# Shaping a minibinder against a Clostridium phage head closure protein

The surface this binder covers is the exposed edge of a target strand, together with the neighboring strands and loops, where hydrophobic side chains lie among acidic ones. The target is a phage head closure protein from Clostridium, or possibly one domain of it. The binder has 78 residues and meets it with a helix and two strands. All structures and effects on binding here are computed estimates, untested by experiment.

Target sequence: MAFEVKIGELRHPIYFGKITKVKEDGFIVAKEFVSEFTSRAKIKHLYGKEFWEAKSMQKEKTIKFIIRYDSRITYDYKISFNNTIYEIDDINNIDELNKWLEIKANVLIGDM

Starting binder: QEEEEEEAEASPEEERAYRERGNAYFRRRMRQLQAQAEEAEEAAGEERLRLQEVIIFLFDPNGRPYEPVVIRIRVAAQ

Structure prediction before any mutation:
Amino acid sequence: MAFEVKIGELRHPIYFGKITKVKEDGFIVAKEFVSEFTSRAKIKHLYGKEFWEAKSMQKEKTIKFIIRYDSRITYDYKISFNNTIYEIDDINNIDELNKWLEIKANVLIGDM
Amino acid sequence: QEEEEEEAEASPEEERAYRERGNAYFRRRMRQLQAQAEEAEEAAGEERLRLQEVIIFLFDPNGRPYEPVVIRIRVAAQ
């Protein structure tokens, strides 16, 4: 079954960046996400077996981002979408063609 | 879990102290970001700028985040 993404479906800006902790006097006073680059994404929600697997790990708000292939993306990046920070669970290079990435990510910081 | 191990609510004094620390960090960070943006505009011109997103999460003494601030600034493109 061929994987297909229409360009118009990549509607949502998402930001790739990293989180740092700010400590003062031994207390974490802030965490900061700083983006390094952006991409346009299609949002997919989990369903069926995959959803139940995520829910069993207390990650029921896990979603998928479909983007154009981008070699800069590694598991060290966090994703900002709708002011929510996501942690990458899986990066799938669709059919290893370097055309599309399907990124599965769970909520790391707050559903705002 | 024991009640003494789970102090679920911060005292007013603890909340105030964390707010003050967070506010001090936030003010310092905002000055840094503003200087960064001004430097980028001076060096690069508008067409060589990119949008950078910065999200600052402040925390209460129980480690729960509250009231994040989302800042988008223009910085030098890579």
């Amino acid at each position: 079954m061929a994987f297909e993404v229409k360009i118009g479906e990549l509607r949502h800006p998402i930001y790739f960046g990293k989180i740092t902790k700010v400590k003062e006097d031994g207390f974490i006073v802030a965490k900061e996400f700083v983006s390094e680059f952006t991409s346009r994404a299609k949002i997919k929600h989990l369903y069926g077996k995959e959803f139940w697997e995520a829910k069993s790990m207390q990650k029921e708000k896990t979603i998928k981002f479909i983007i154009r292939y981008d070699s800069r993306i590694t598991y060290d990046y966090k994703i900002s979408f709708n002011n929510t920070i996501y942690e990458i669970d899986d990066i799938n290079n669709i059919d290893e063609l370097n055309k599309w990435l399907e990124i599965k990510a769970n909520v790391l910081i707050g559903d705002m | 879990q024991e009640e003494e191990e789970e102090e679920a609510e911060a005292s007013p004094e603890e909340e105030r102290a964390y707010r003050e620390r967070g506010n001090a960090y936030f003010r310092r960070r905002m000055r840094q970001l503003q200087a960064q943006a001004e430097e980028a505009e001076e060096a690069a011109g508008e067409e060589r700028l990119r949008l950078q997103e910065v999200i600052i999460f402040l925390f209460d003494p129980n480690g729960r985040p509250y009231e994040p601030v989302v800042i988008r600034i223009r910085v030098a493109a890579q």

The binder's first strand pairs with the target backbone at Lys31, Phe33 and Ser35. Its helix lies across target Val22 to Glu32, and its second strand reaches target Asn83 and Met112. Each variant changes the best design so far, initially the starting binder, and is compared with it.

## The first strand and the helix above it

What does changing glutamine 52 to asparagine do to affinity for the target?

Result: It lowers predicted affinity. Binder Gln52 rests against target Val34 and hydrogen bonds to the Ser35 backbone, while asparagine, one carbon shorter, keeps neither contact. The pose also shifts, with binder Ile55 replacing Glu53 beside target Tyr15 and Ser35. The shorter side chain may leave this end of the strand poorly anchored.

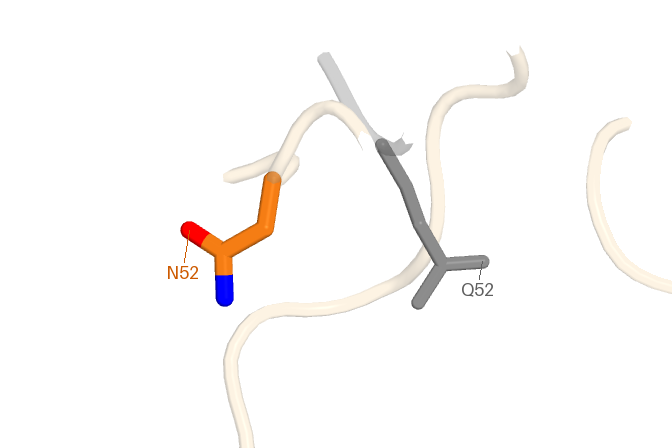
Glutamine 52 to asparagine, with the old binder laid onto the new pose, the old side chain gray and the new one orange; target residues, blue in these close-ups, are too distant to appear here. Here and below, any dashes link polar atoms that lie close in one sampled model; the text goes by what most predictions agree on, which may be fewer bonds.

Say we change arginine 21 to histidine and leucine 51 to phenylalanine. Gain, loss, or no real change in binding?

Result: A predicted loss. Histidine keeps the contact with target Val29, but phenylalanine gives up leucine's faint touch on target Tyr15 and Ser35. Binder Phe57 also leaves target Ile109. Either change could be responsible.

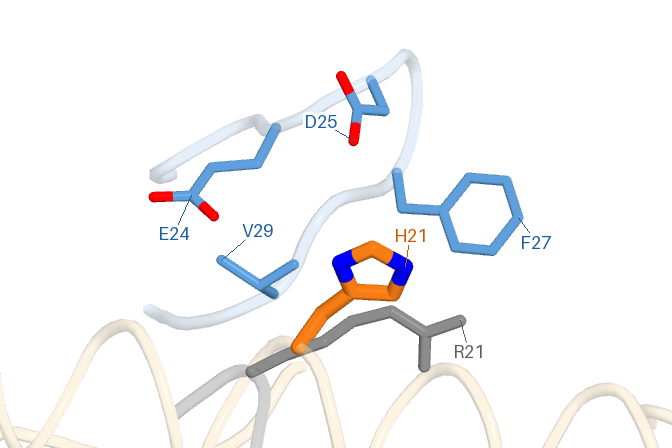
Arginine 21 to histidine, near target Glu24, Asp25, Phe27 and Val29.

## Along the two strands

After changing proline 68 to phenylalanine, how well does the binder bind?

Result: Better than before, by prediction, so Phe68 is carried forward. Proline in the second strand meets only target Met112, whereas the larger ring also reaches Asn83. Binder Phe59 gains a backbone hydrogen bond to target Val29, and Arg21 a salt bridge to target Asp25. Wider coverage may help, as may removing proline, which suits strands poorly.

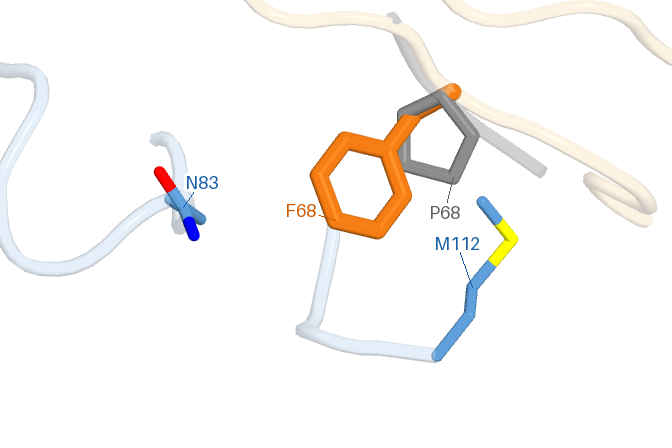
Proline 68 to phenylalanine, with target Asn83 and Met112.

Would changing arginine 50 to isoleucine and isoleucine 56 to threonine hurt binding?

Result: Yes, it is predicted to hurt. Position 50 loses its marginal contact with target Ser35 and Glu36. Position 56 trades nonpolar contact with target Glu32 for a hydrogen bond, which may be worth little when water competes for it. The two effects cannot be separated here.

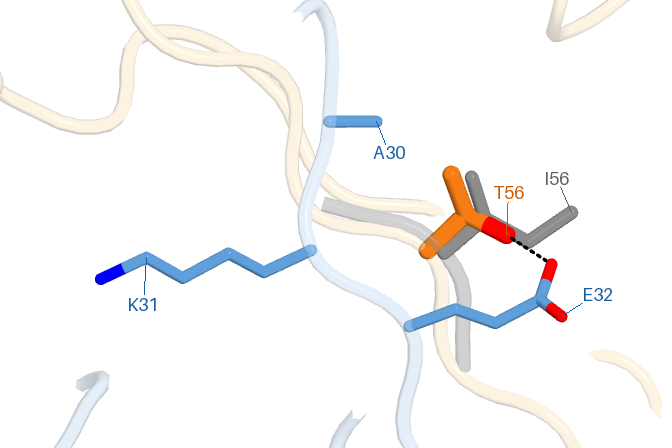
Isoleucine 56 to threonine, beside target Ala30, Lys31 and Glu32.

Is the isoleucine 55 to phenylalanine variant a stronger binder?

Result: No, it is expected to bind about as well, and Ile55 stays. The ring keeps the backbone pairing and side-chain contact with target Phe33, adding Ser80, Asn83 and Ile85. However, binder Phe57 loses Ile85 and Phe68 loses Asn83, so the ring may simply take over surface its neighbors already covered.

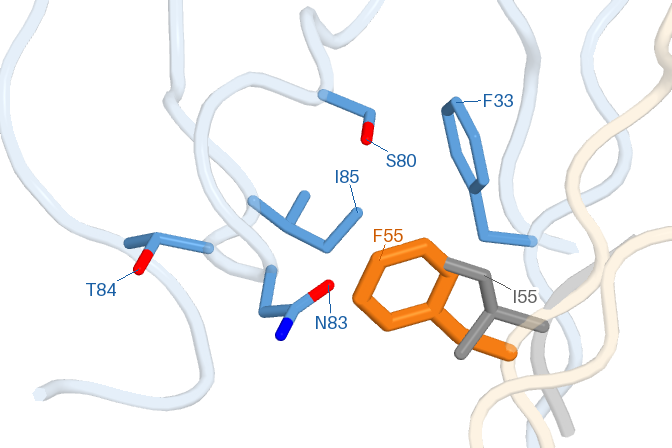
Isoleucine 55 to phenylalanine, among target Phe33, Ser80, Asn83 and Ile85.

Does binding rise after changing glutamate 67 to valine?

Result: No, predicted binding stays flat. Glutamate only grazes target Met112 and valine finds no lasting partner, so this position probably contributes little.

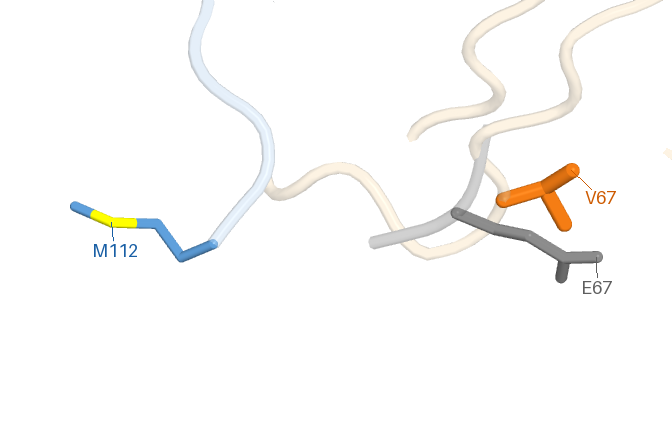
Glutamate 67 to valine, near target Met112.

## Around target Glu32

What does changing arginine 29 to tyrosine do to affinity?

Result: It lowers predicted affinity sharply. This helix arginine both lies against target Glu32 and forms a salt bridge with it. Tyrosine keeps the contact but cannot pair with the charge. Binder Tyr18 also loses its contacts with target Ile28 and Val29, and Val54 leaves Glu32, suggesting that the disturbance spreads beyond the salt bridge.

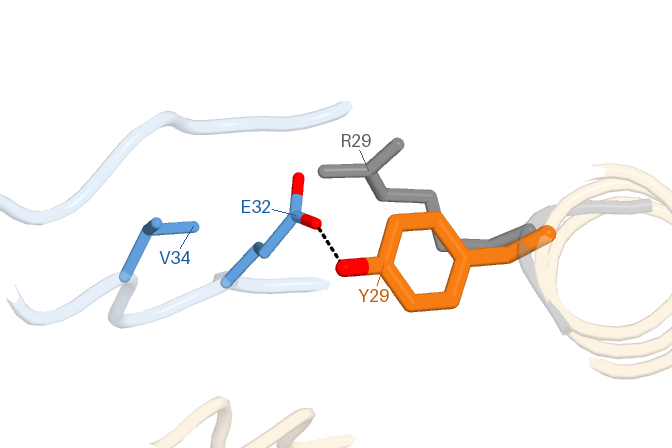
Arginine 29 to tyrosine, with target Glu32 and Val34.

Suppose we change isoleucine 56 to glycine. Gain, loss, or no real change?

Result: A loss, in the model. Isoleucine leans on target Glu32, while glycine hardly reaches Lys31 or Glu32. Glycine also makes strands more flexible, so the likely cost is both lost contact and looser pairing.

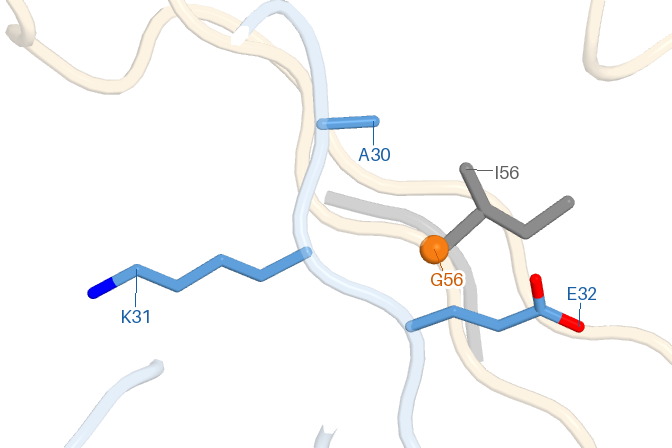
Isoleucine 56 to glycine, beside target Ala30, Lys31 and Glu32.

## The strands and the target's C-terminal loop

After changing glutamine 52 to methionine and phenylalanine 68 to arginine, how well does the binder bind?

Result: Probably better than before, and both changes are carried forward. Methionine keeps glutamine's contact with target Val34. Arginine retains the contacts with target Asn83 and Met112, adds hydrogen bonds to the Asn83 and Gly110 backbones, and forms a salt bridge with Asp111. A long, positive side chain plausibly suits this acidic loop, though the gain belongs to the pair.

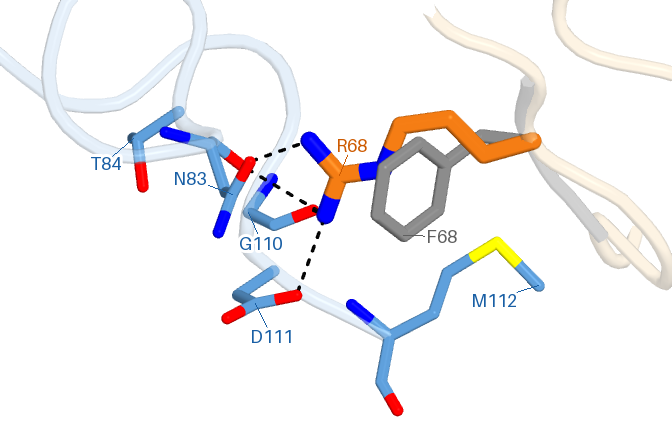
Phenylalanine 68 to arginine, with target Asn83, Gly110, Asp111 and Met112.

Would changing methionine 52 to leucine weaken the binder's hold?

Result: No, it likely has no real effect, and Met52 stays. Leucine only brushes target Val34 and Ser35, and binder Arg50 loses a hydrogen bond to the Ser35 backbone. Close contact with Val34 from this position therefore seems dispensable.

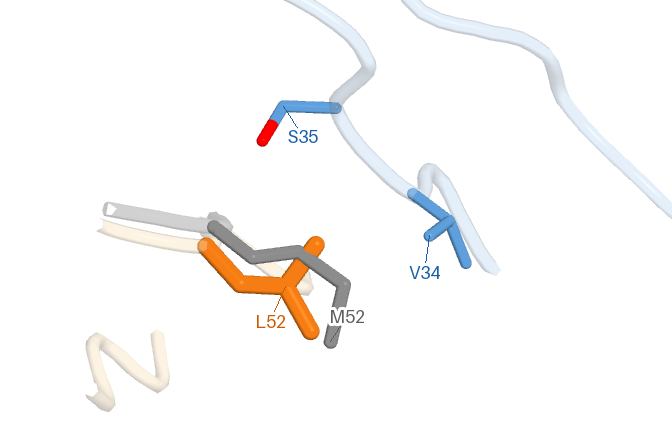
Methionine 52 to leucine, near target Val34 and Ser35.

Is the phenylalanine 59 to leucine variant a stronger binder?

Result: Yes, it is predicted to be stronger, and Leu59 is carried forward. Leucine keeps the backbone bond to target Val29 and the contacts with Val29 and Ala30, but drops Lys31. Binder Arg21 exchanges its salt bridge to target Asp25 for contacts with Phe27 and Val29, and Ile56 leaves target Glu32. The smaller side chain may let the helix settle, although the contacts do not clearly explain the gain.

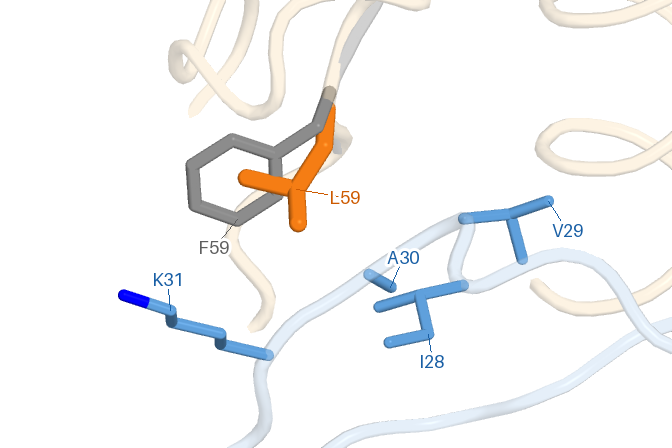
Phenylalanine 59 to leucine, along target Ile28, Val29, Ala30 and Lys31.

Does binding rise after changing phenylalanine 57 to leucine?

Result: No, computed binding stays level, and Phe57 remains. Leucine preserves the backbone pairing with target Lys31 and the contacts with Lys31 and Ile109. It gives up target Ile85, but binder Ile55 picks that up, perhaps compensating.

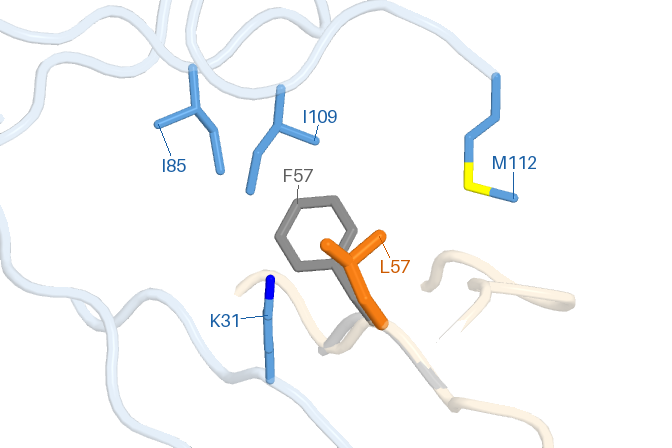
Phenylalanine 57 to leucine, with target Lys31, Ile85 and Ile109.

## The helix face and the start of the first strand

What does changing alanine 24 to leucine do to affinity?

Result: It leaves predicted affinity essentially unchanged. The helix alanine sits just within reach of target Glu24, and leucine makes no stable contact. This acidic rim seems to offer little to a hydrophobic side chain.

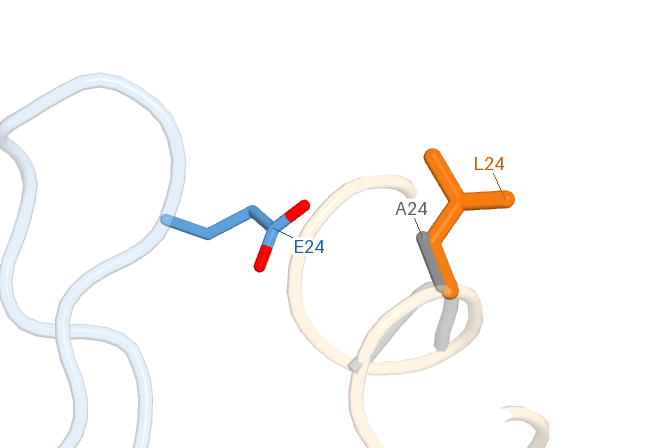
Alanine 24 to leucine, near target Glu24.

Say we change alanine 24 to arginine and glutamine 36 to methionine. Gain, loss, or no real change?

Result: No real change is predicted. Arginine forms salt bridges with target Glu24 and Asp25, where alanine had almost no contact. Position 36 stays clear of the target with either residue. Exposed charge pairs often repay little more than the cost of shedding water, which may apply here.

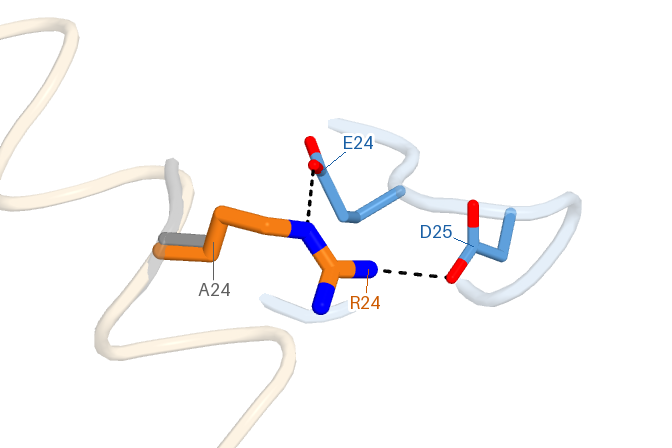
Alanine 24 to arginine, with target Glu24 and Asp25.

After changing leucine 51 to lysine, how well does the binder bind?

Result: Probably about as well as before. Leucine rests on target Tyr15, whereas lysine only skims Tyr15 and Ser35. Binder Arg50 loses its bond to the Ser35 backbone, while Arg21 regains its salt bridge to target Asp25. Leucine's contact appears to be a minor one.

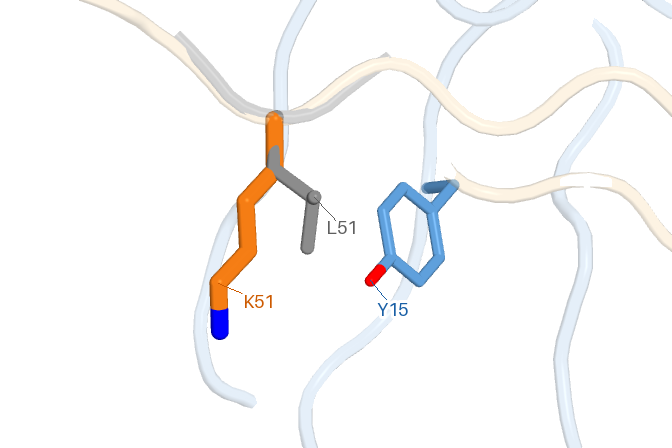
Leucine 51 to lysine, beside target Tyr15.

Would changing arginine 29 to glutamate and valine 54 to isoleucine hurt binding?

Result: Yes, the prediction is weaker binding. Isoleucine keeps valine's contacts with target Glu32 and Val34, but glutamate replaces the salt bridge to Glu32 with two negative charges close together. Repulsion is the likelier cause, consistent with the cost of removing Arg29 earlier, though the extra bulk at 54 may contribute.

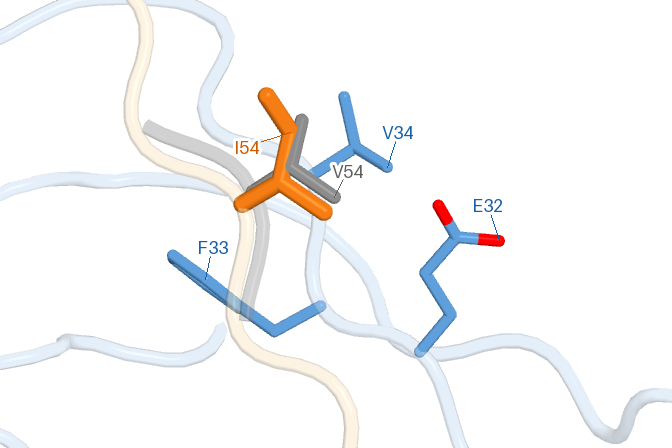
Valine 54 to isoleucine, against target Glu32, Phe33 and Val34.

Is the tyrosine 25 to alanine variant a stronger binder?

Result: No, it is modelled as binding about as well, and Tyr25 stays. Tyrosine covers target Val22 and Ala30 and hydrogen bonds to Glu32, while alanine touches only Glu24. Binder Arg21 trades target Val29 for a salt bridge to Asp25. The contacts do not explain why losing the ring costs so little.

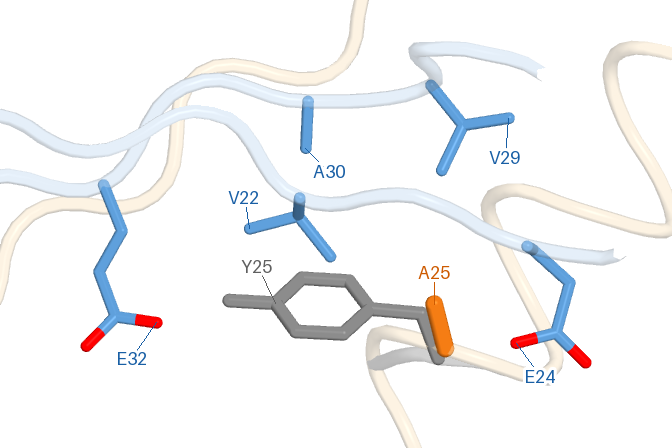
Tyrosine 25 to alanine, with target Val22, Glu24, Ala30 and Glu32.

Does binding rise after changing arginine 21 to leucine and arginine 72 to leucine?

Result: No, the estimate stays flat, so both arginines remain. Leu21 keeps the contacts with target Glu24 and Phe27 and swaps Val29 for Asp25. Leu72 settles against target Tyr15, which arginine hardly reached. Neither charge seems essential, unless the two effects cancel.

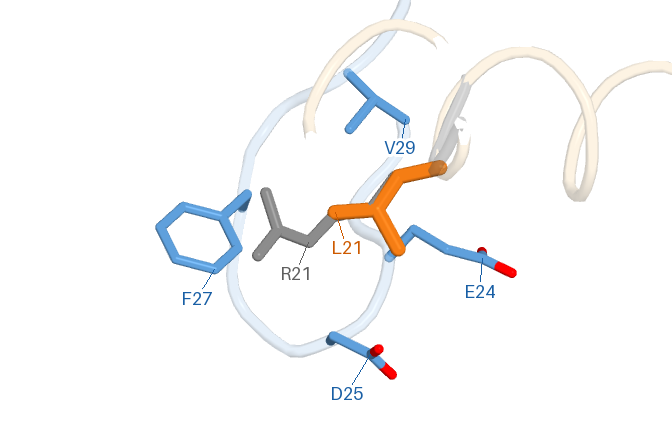
Arginine 21 to leucine, among target Glu24, Asp25, Phe27 and Val29.

What does changing valine 54 to tryptophan do to affinity?

Result: It lowers predicted affinity greatly. Valine fits against both target Glu32 and Val34, while tryptophan keeps only Val34. Binder Met52 moves from Val34 to target Thr38, and Arg50 loses its bond to the Ser35 backbone. The large ring probably crowds this stretch of the paired strands.

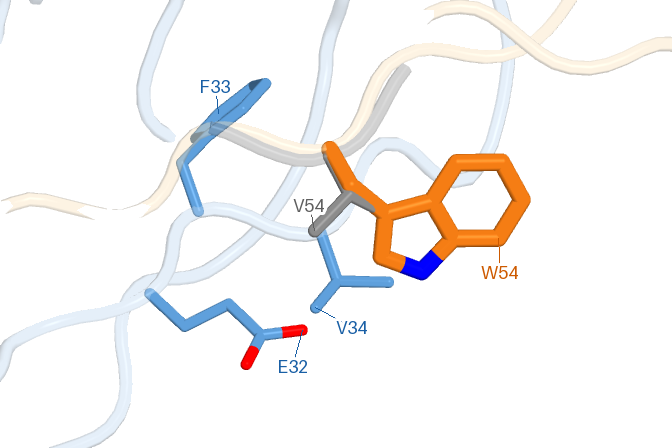
Valine 54 to tryptophan, against target Glu32, Phe33 and Val34.

## The whole interface

The best design overall carries glutamine 52 to methionine, phenylalanine 59 to leucine and proline 68 to arginine, the last by way of phenylalanine. It is predicted to bind far better than the starting binder, with a confidently modelled interface.

Final binder: QEEEEEEAEASPEEERAYRERGNAYFRRRMRQLQAQAEEAEEAAGEERLRLMEVIIFLLDPNGRPYERVVIRIRVAAQ

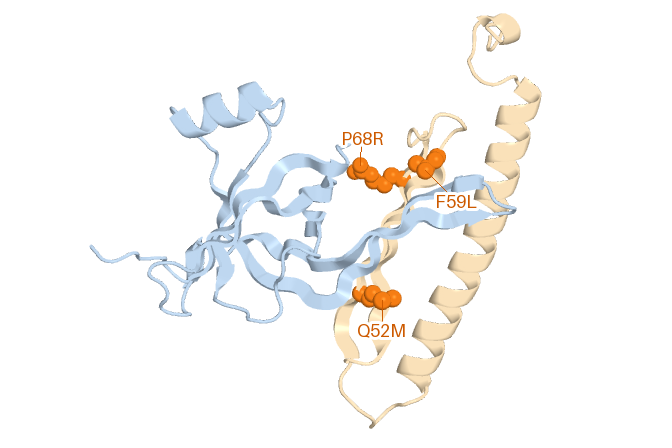
The final complex, with the target pale blue, the binder pale orange and the side chains that differ from the start as orange spheres.

The predictions favor a strand that pairs with target Val29, Lys31, Phe33 and Ser35 through binder positions 59, 57, 55 and 53. Along it, they favor compact valine at 54, isoleucine at 56, and leucine over phenylalanine at 59. Positions 55 and 57 accept either aliphatic or aromatic side chains facing target Phe33, Ile85 and Ile109, and methionine or leucine serves at 52.

They also favor arginine at 29, opposite target Glu32, and a long side chain at 68. Arginine there reaches target Asn83, Asp111 and Met112, though it was tested only together with Met52. Extra salt bridges at the rim around target Glu24 and Asp25 bring no evident benefit.

The changes to avoid, by these predictions, are replacing the positive charge at 29, crowding 54 with a large ring, stripping 56 to glycine, and shortening 52 to asparagine.